Engineer: What sort of surface does the binder cover?

Analyst: An arginine-rich patch of helices, strands and loops on a GIY-YIG catalytic domain-containing protein from Micrococcales. All the structures and binding effects we discuss are computed, not measured.

Engineer: The target sequence is: MSLAAKQLLRPASLVRVNDAGTAPKQMGVYGWWFEPGCLPTPVLPHPTADGFELLYVGIAPRKPAVVGSSSKSQLRARLATHARKDASRSTLRLTLGVLLSDELDLTAGMHRGRVNWGPVGEQALTAWMRQHARISWVVDSAPWIVEEELLESVPLPLNISGKDGPFTQSLSVRRQQTRSTARAQL

The starting minibinder, 64 residues long, is: MTIEELIKRYDADPYQDYLENKELLEKAKASGNEKKIAIAEKLVKDLVELFKEEYYDMFKPYLQ

Folding the sequences together gives this model.
């Protein structure tokens, strides 16, 4: 496991979601940490820090599809999107909202060609994230390599791409149902 | 790269939204409902605009 992956799994400190703007304008890998039991995820040996469990990792930027492709994605911008924007710009927010829809009374609608939870729902989700989640990051020049190591090495139930299993399948179905329900309202 | 590989490798949930917007447009065209056609066309256009910053070069061959 790379040094960056080890550093992400053992952060010196966790950062409050409200402080996502302190992240550097650099490439890297980031983790989203949640209070135990706040989400209906499988009970697995997740990495822990300060009593929070690591359930999601992401990177900025994604691996270039073509050499020389430009990307404006960097840690500060990507973390700010997850922390303060909406589900139409953040798959993490879509996933959390699906899992929390009953608790937060969320209703999906169409926004700019995708789904989000509307102004009230997105504010409720942001407040929930500020209370129950924490973030960390590591600056790295090839974050897609680090992401792949993490996805293979630790249980990350909120990262569902390329995974199998009952929770992953259930979450995938629920995200699909959410998209279909929103479109039916048009 | 195939659509399936794109979805798998890059967490391309936005591409699933694109496919569903296109399906909605095809259904609207089949119904002949001009309001539904205009709504679905806007969903497709708005999605392409939304991903212009980060995904556009990757998705451009598949956004028709």

In the binder's second helix, Asp13 forms salt bridges with target Arg114, Arg175 and Arg179. What does D13Q do?

Analyst: It ranks about level with the parent, meaning the best design so far, which is replaced only when another ranks better. Gln13 trades the salt bridges for a hydrogen bond to target Arg175, while binder Met58 and Tyr62 gain contacts with target Ser71 and Ser69, respectively. The charge seems dispensable here.

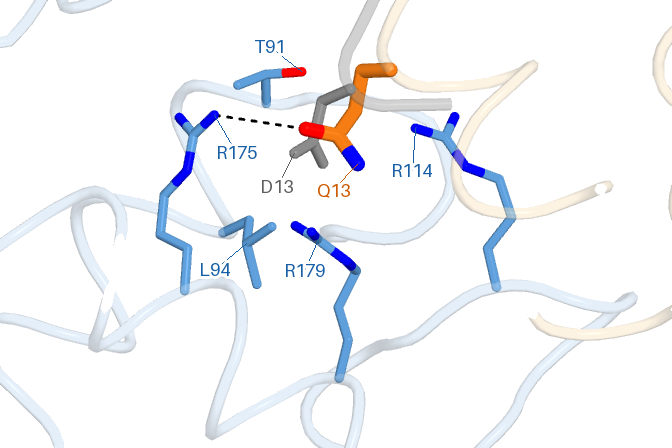
D13Q near target Arg114, Arg175 and Arg179, with the old side chain gray, the new one orange and target residues blue. Each close-up shows one of several predicted models, with close polar atoms joined by dashes; the discussion ignores those that don't recur across predictions.

Engineer: What if D13Y replaces that same salt-bridging aspartate with a ring?

Analyst: Predicted affinity hardly moves. Tyr13 only grazes those arginines, which suggests the bridges bring little net benefit, perhaps because pairing charges means stripping water from them.

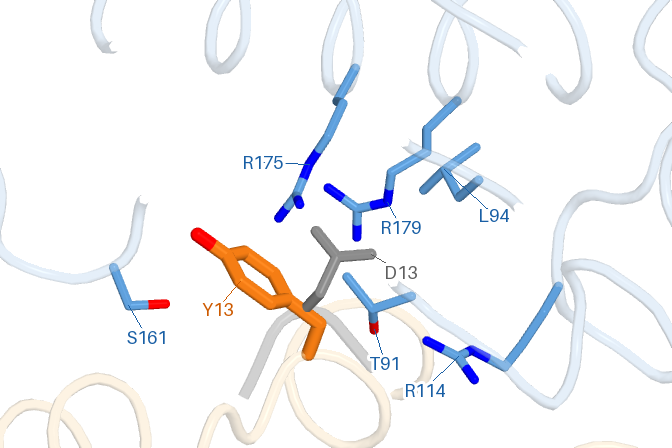
D13Y beside target Arg114, Arg175 and Arg179.

Engineer: Ile39, in the binder's third helix, rests against target Leu186. How does I39L fare?

Analyst: About the same as the parent. Leu39 keeps that contact, as one might expect of a similarly sized hydrophobic side chain.

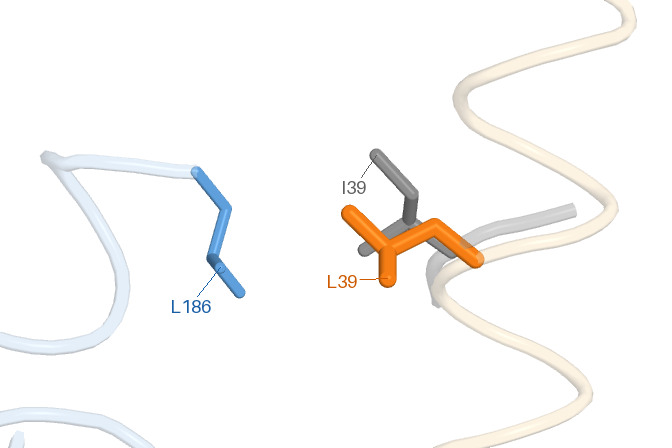
I39L next to target Leu186.

Engineer: Binder Glu20, in the second helix, hydrogen-bonds to target Gln176, lies against Arg179 and Arg183, and forms a salt bridge with the latter. What about E20L?

Analyst: Predicted affinity rises sharply, and this design becomes the parent. Leu20 gives up the polar bonds but still lies against both arginines. Binder Asp13, Gln16 and Leu47 gain packing with target Thr91, Arg179 and Gly113, respectively, while binder Leu43 leaves that glycine. Arginine has a hydrocarbon stem, and leucine probably covers these stems without the cost of burying a charge.

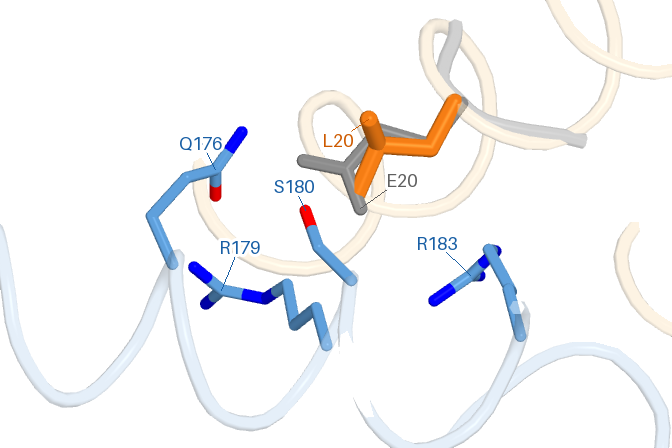
E20L among target Gln176, Arg179, Ser180 and Arg183.

Engineer: Binder Asp13 now touches and hydrogen-bonds to target Thr91, alongside its salt bridges. What happens with D13E?

Analyst: The ranking holds steady. Glu13 still meets target Thr91 and pairs with Arg175 and Arg179, but loses the hydrogen bond and the Arg114 bridge. That fits a tolerant position.

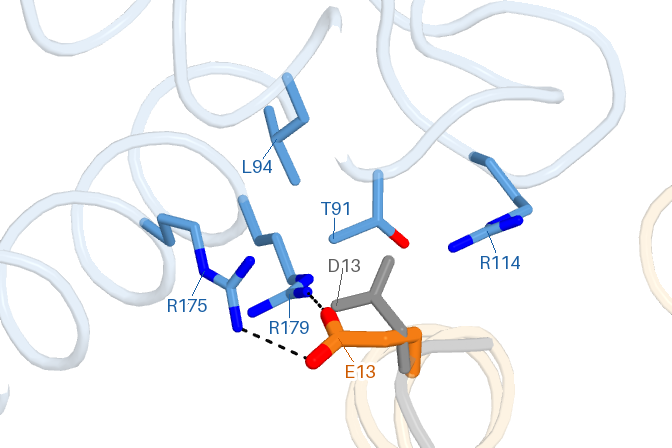
D13E with target Thr91, Arg114, Arg175 and Arg179.

Engineer: Leu24, in the binder's second helix, only brushes target Leu186. How does L24M compare?

Analyst: Predicted affinity is essentially unchanged. Met24 settles against target Arg183 and Leu186, but the added contact apparently earns little, so Leu24 stays.

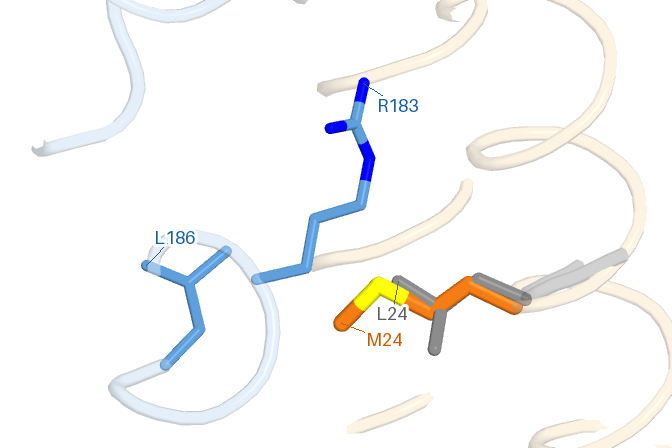
L24M near target Arg183 and Leu186.

Engineer: Pro14, early in the same helix, sits against target Arg114. What does P14M do?

Analyst: It ranks better, so the parent now carries P14M/E20L. Met14 also contacts target Arg114, and a salt bridge between binder Asp11 and target Arg62 disappears. The contacts alone don't explain the gain. A flexible methionine may fit the arginine stem more closely, or suit the helix better.

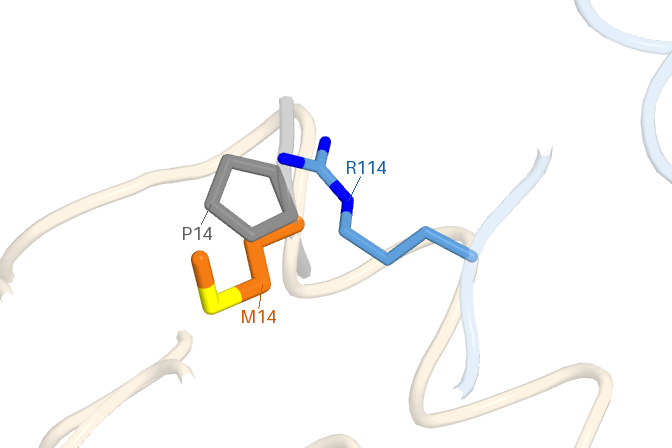
P14M beside target Arg114.

Engineer: Asn33 lies in a binder loop with no lasting target contact. And N33D?

Analyst: It makes no real difference to the ranking. Asp33 also stays clear of the target, probably too distant for its charge to matter. Elsewhere, binder Tyr55 and the backbone of binder Tyr10 gain hydrogen bonds to target Arg62.

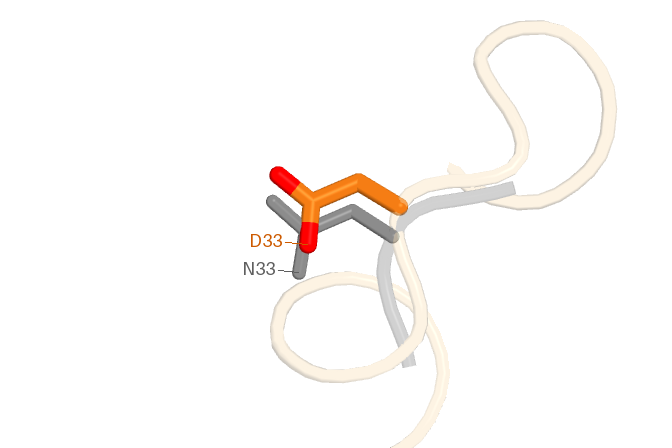
N33D, with no target residue close enough to be drawn.

Engineer: Met58, in the binder's third helix, leans on target Ser71. What comes of M58Q?

Analyst: Predicted affinity stays about where it is. Gln58 touches the same serine, so this contact doesn't seem to need a hydrophobic side chain.

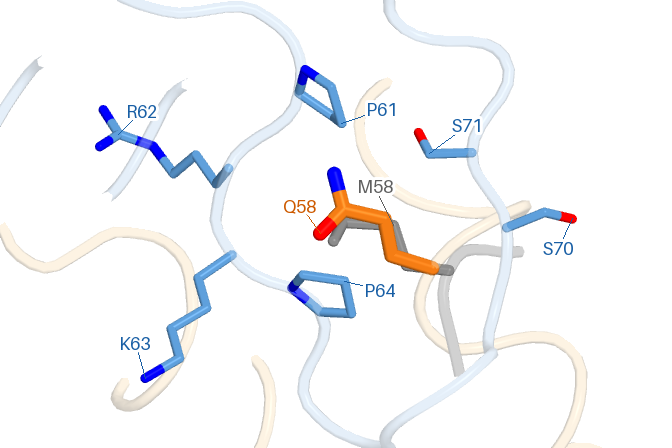
M58Q near target Arg62, Ser70 and Ser71.

Engineer: Binder Asp17, in the second helix, lies against target Arg114 and forms salt bridges with Arg114, Arg179 and Arg183, plus a backbone hydrogen bond to Arg183. How does D17Q do?

Analyst: It ranks far worse. Gln17 touches target Arg114 and Arg179 and hydrogen-bonds to Arg183, but the salt bridges vanish. Binder Asp13 also loses its hydrogen bond to target Thr91, and binder Gln16 its contact with target Arg179. A negative charge here likely holds the clustered arginines in place.

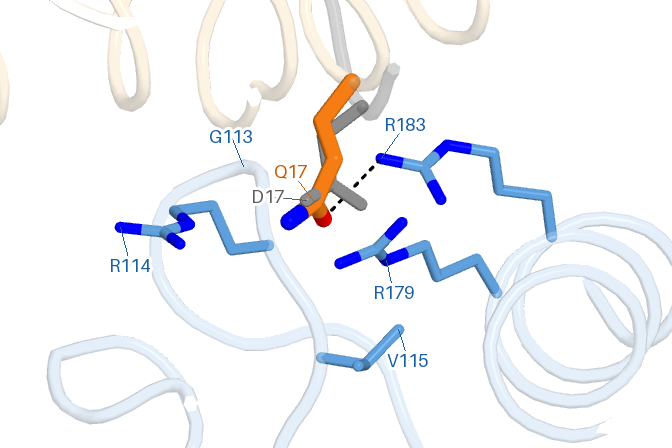
D17Q among target Arg114, Arg179 and Arg183.

Engineer: Binder Leu20 covers target Arg179 and Arg183. What is the effect of L20W?

Analyst: Predicted affinity falls. Trp20 contacts target Ser180 and Arg183 but not Arg179, which also parts from binder Gln16. Binder Asp17 loses its backbone hydrogen bond to target Arg183. The ring is probably too bulky for a spot that leucine fits.

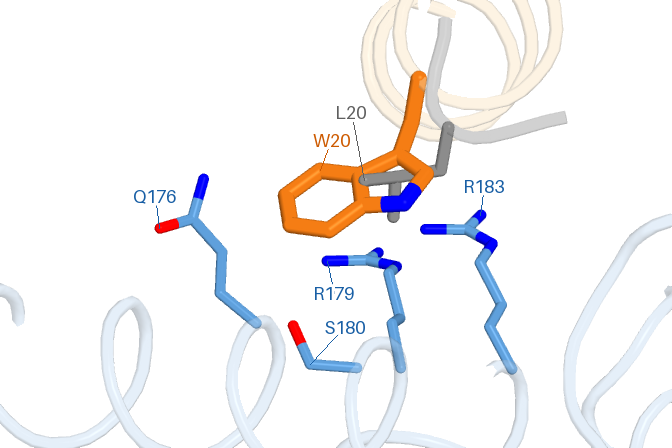
L20W with target Arg179, Ser180 and Arg183.

Engineer: Back at binder Met58, which touches target Ser71, what about M58R?

Analyst: The design ranks alongside the parent. Arg58 lies against target Arg62 and hydrogen-bonds to the backbones of Arg62 and Lys63. Such bonds may merely replace ones made with water.

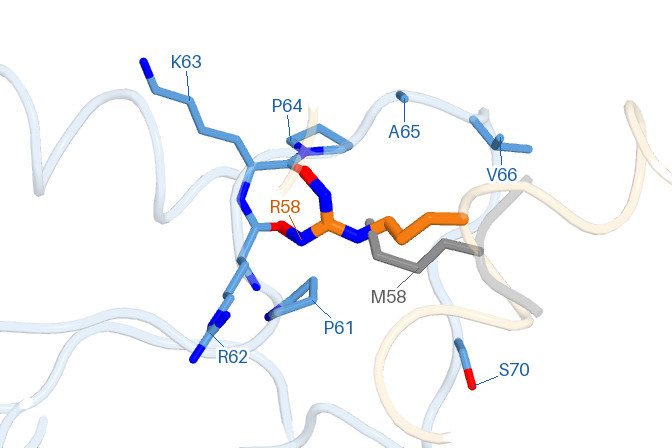
M58R beside target Arg62, Lys63 and Pro64.

Engineer: Asn21, in the binder's second helix, hydrogen-bonds to target Arg183 and the backbone of target Gly113. Where does N21Y land?

Analyst: Predicted affinity falls steeply. Tyr21 presses against target Gly113 and still bonds to its backbone, but loses Arg183. Binder Asp13 loses bonds to target Thr91 and Arg175, and binder Gln16 leaves target Arg179. New contacts from binder Arg9, Tyr10 and Leu50 don't compensate. The ring seems unable to link both partners and may displace its neighbours.

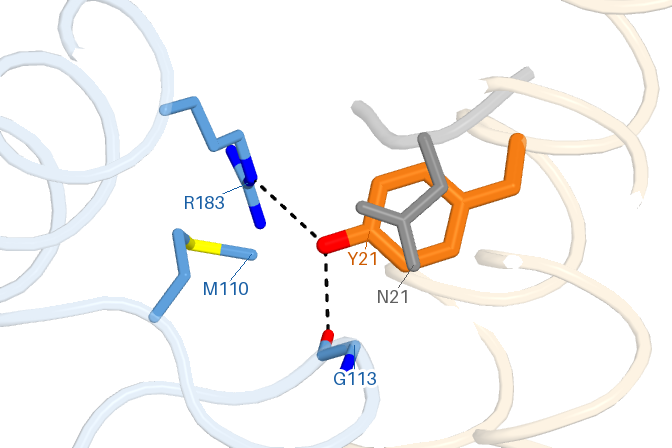
N21Y near target Met110, Gly113 and Arg183.

Engineer: And N21T, at that same link between target Gly113 and Arg183?

Analyst: This substitution also ranks far worse. Thr21 keeps the bond to target Arg183 but loses Gly113. Binder Gln16 again leaves target Arg179, while binder Glu54 and Met58 gain contacts with target Arg78 and Arg62. Each replacement keeps a different half of the link, suggesting that asparagine's value lies in making both bonds.

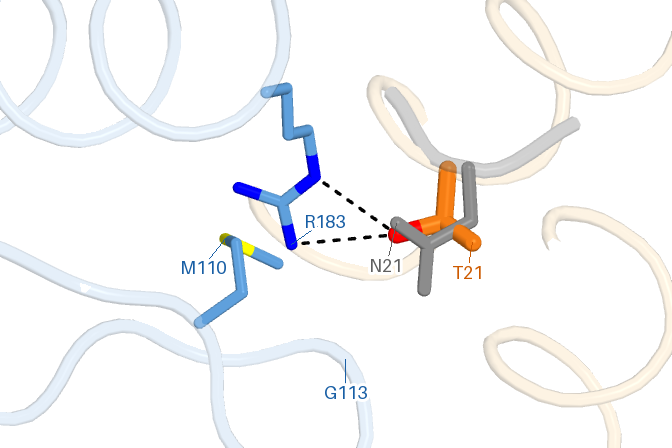
N21T with target Met110, Gly113 and Arg183.

Engineer: M58D puts an acid where the binder's methionine meets target Ser71. What follows?

Analyst: There is no appreciable shift in predicted affinity. Asp58 touches that serine and hydrogen-bonds to it, while binder Leu47 loses contact with target Arg114. Position 58 appears indifferent to charge.

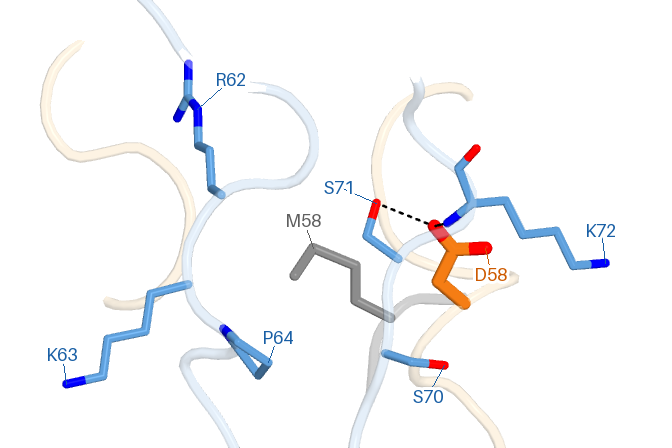
M58D near target Ser70, Ser71 and Lys72.

Engineer: How does I39K compare, given that binder Ile39 rests on target Leu186?

Analyst: It ranks about even. Lys39 scarcely reaches that leucine, and binder Tyr55 gains a hydrogen bond to target Arg62. The hydrophobic contact at position 39 probably contributes little.

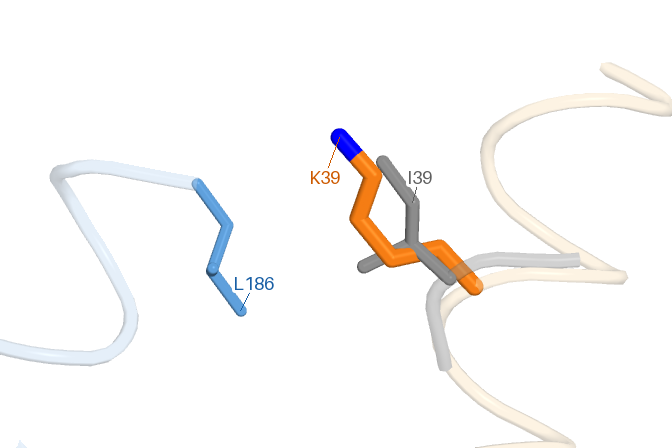
I39K beside target Leu186.

Engineer: Arg9, in the binder's first helix, touches target Ala65. What does R9E do?

Analyst: Predicted affinity is much the same. Glu9 has no persistent target contact, while the backbone of binder Tyr10 gains a hydrogen bond to target Arg62. Simply adding negative charge seems insufficient, even against so many arginines.

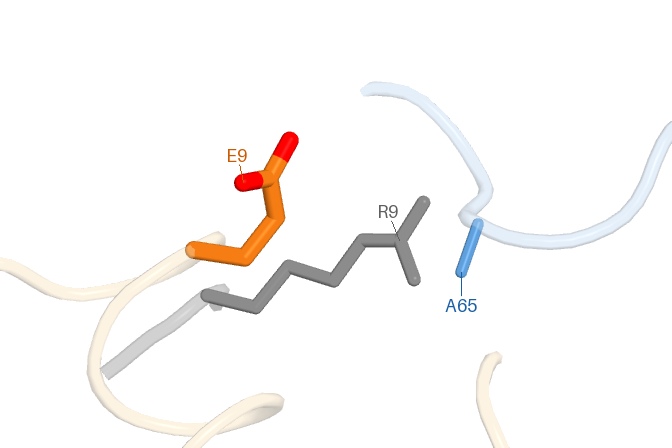
R9E near target Ala65.

Engineer: Which design is best overall?

Analyst: P14M/E20L, which ranks far better than the start and has a confidently predicted interface. Its sequence is: MTIEELIKRYDADMYQDYLLNKELLEKAKASGNEKKIAIAEKLVKDLVELFKEEYYDMFKPYLQ

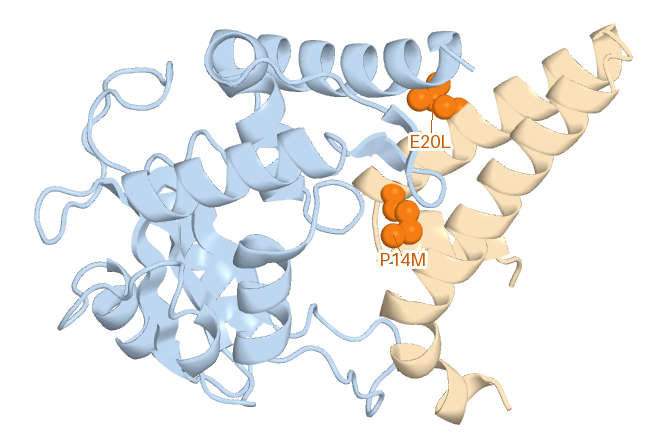
The whole final complex, with the target pale blue, the binder pale orange and the P14M/E20L side chains as orange spheres.

Engineer: So what does this target want from a binder?

Analyst: The predictions favor a second helix that engages both the charged tips and the hydrocarbon stems of the target's arginines. Binder Asp17 supplies negative charge among target Arg114, Arg179 and Arg183, and binder Asn21 links the target's Gly113 backbone to Arg183. Beside them, a medium-sized hydrophobic residue, leucine, is preferred at binder position 20, and methionine over proline at 14.

The binder's third helix adds packing through Leu43, Leu47 and Leu50 and salt bridges through Glu53 and Glu54, though no substitution tests their importance. Binder positions 9, 13, 24, 33, 39 and 58 tolerate the replacements tried without a predicted gain. What the predictions discourage is neutralizing Asp17, breaking either hydrogen bond of Asn21, or putting glutamate or a ring as bulky as tryptophan in place of Leu20.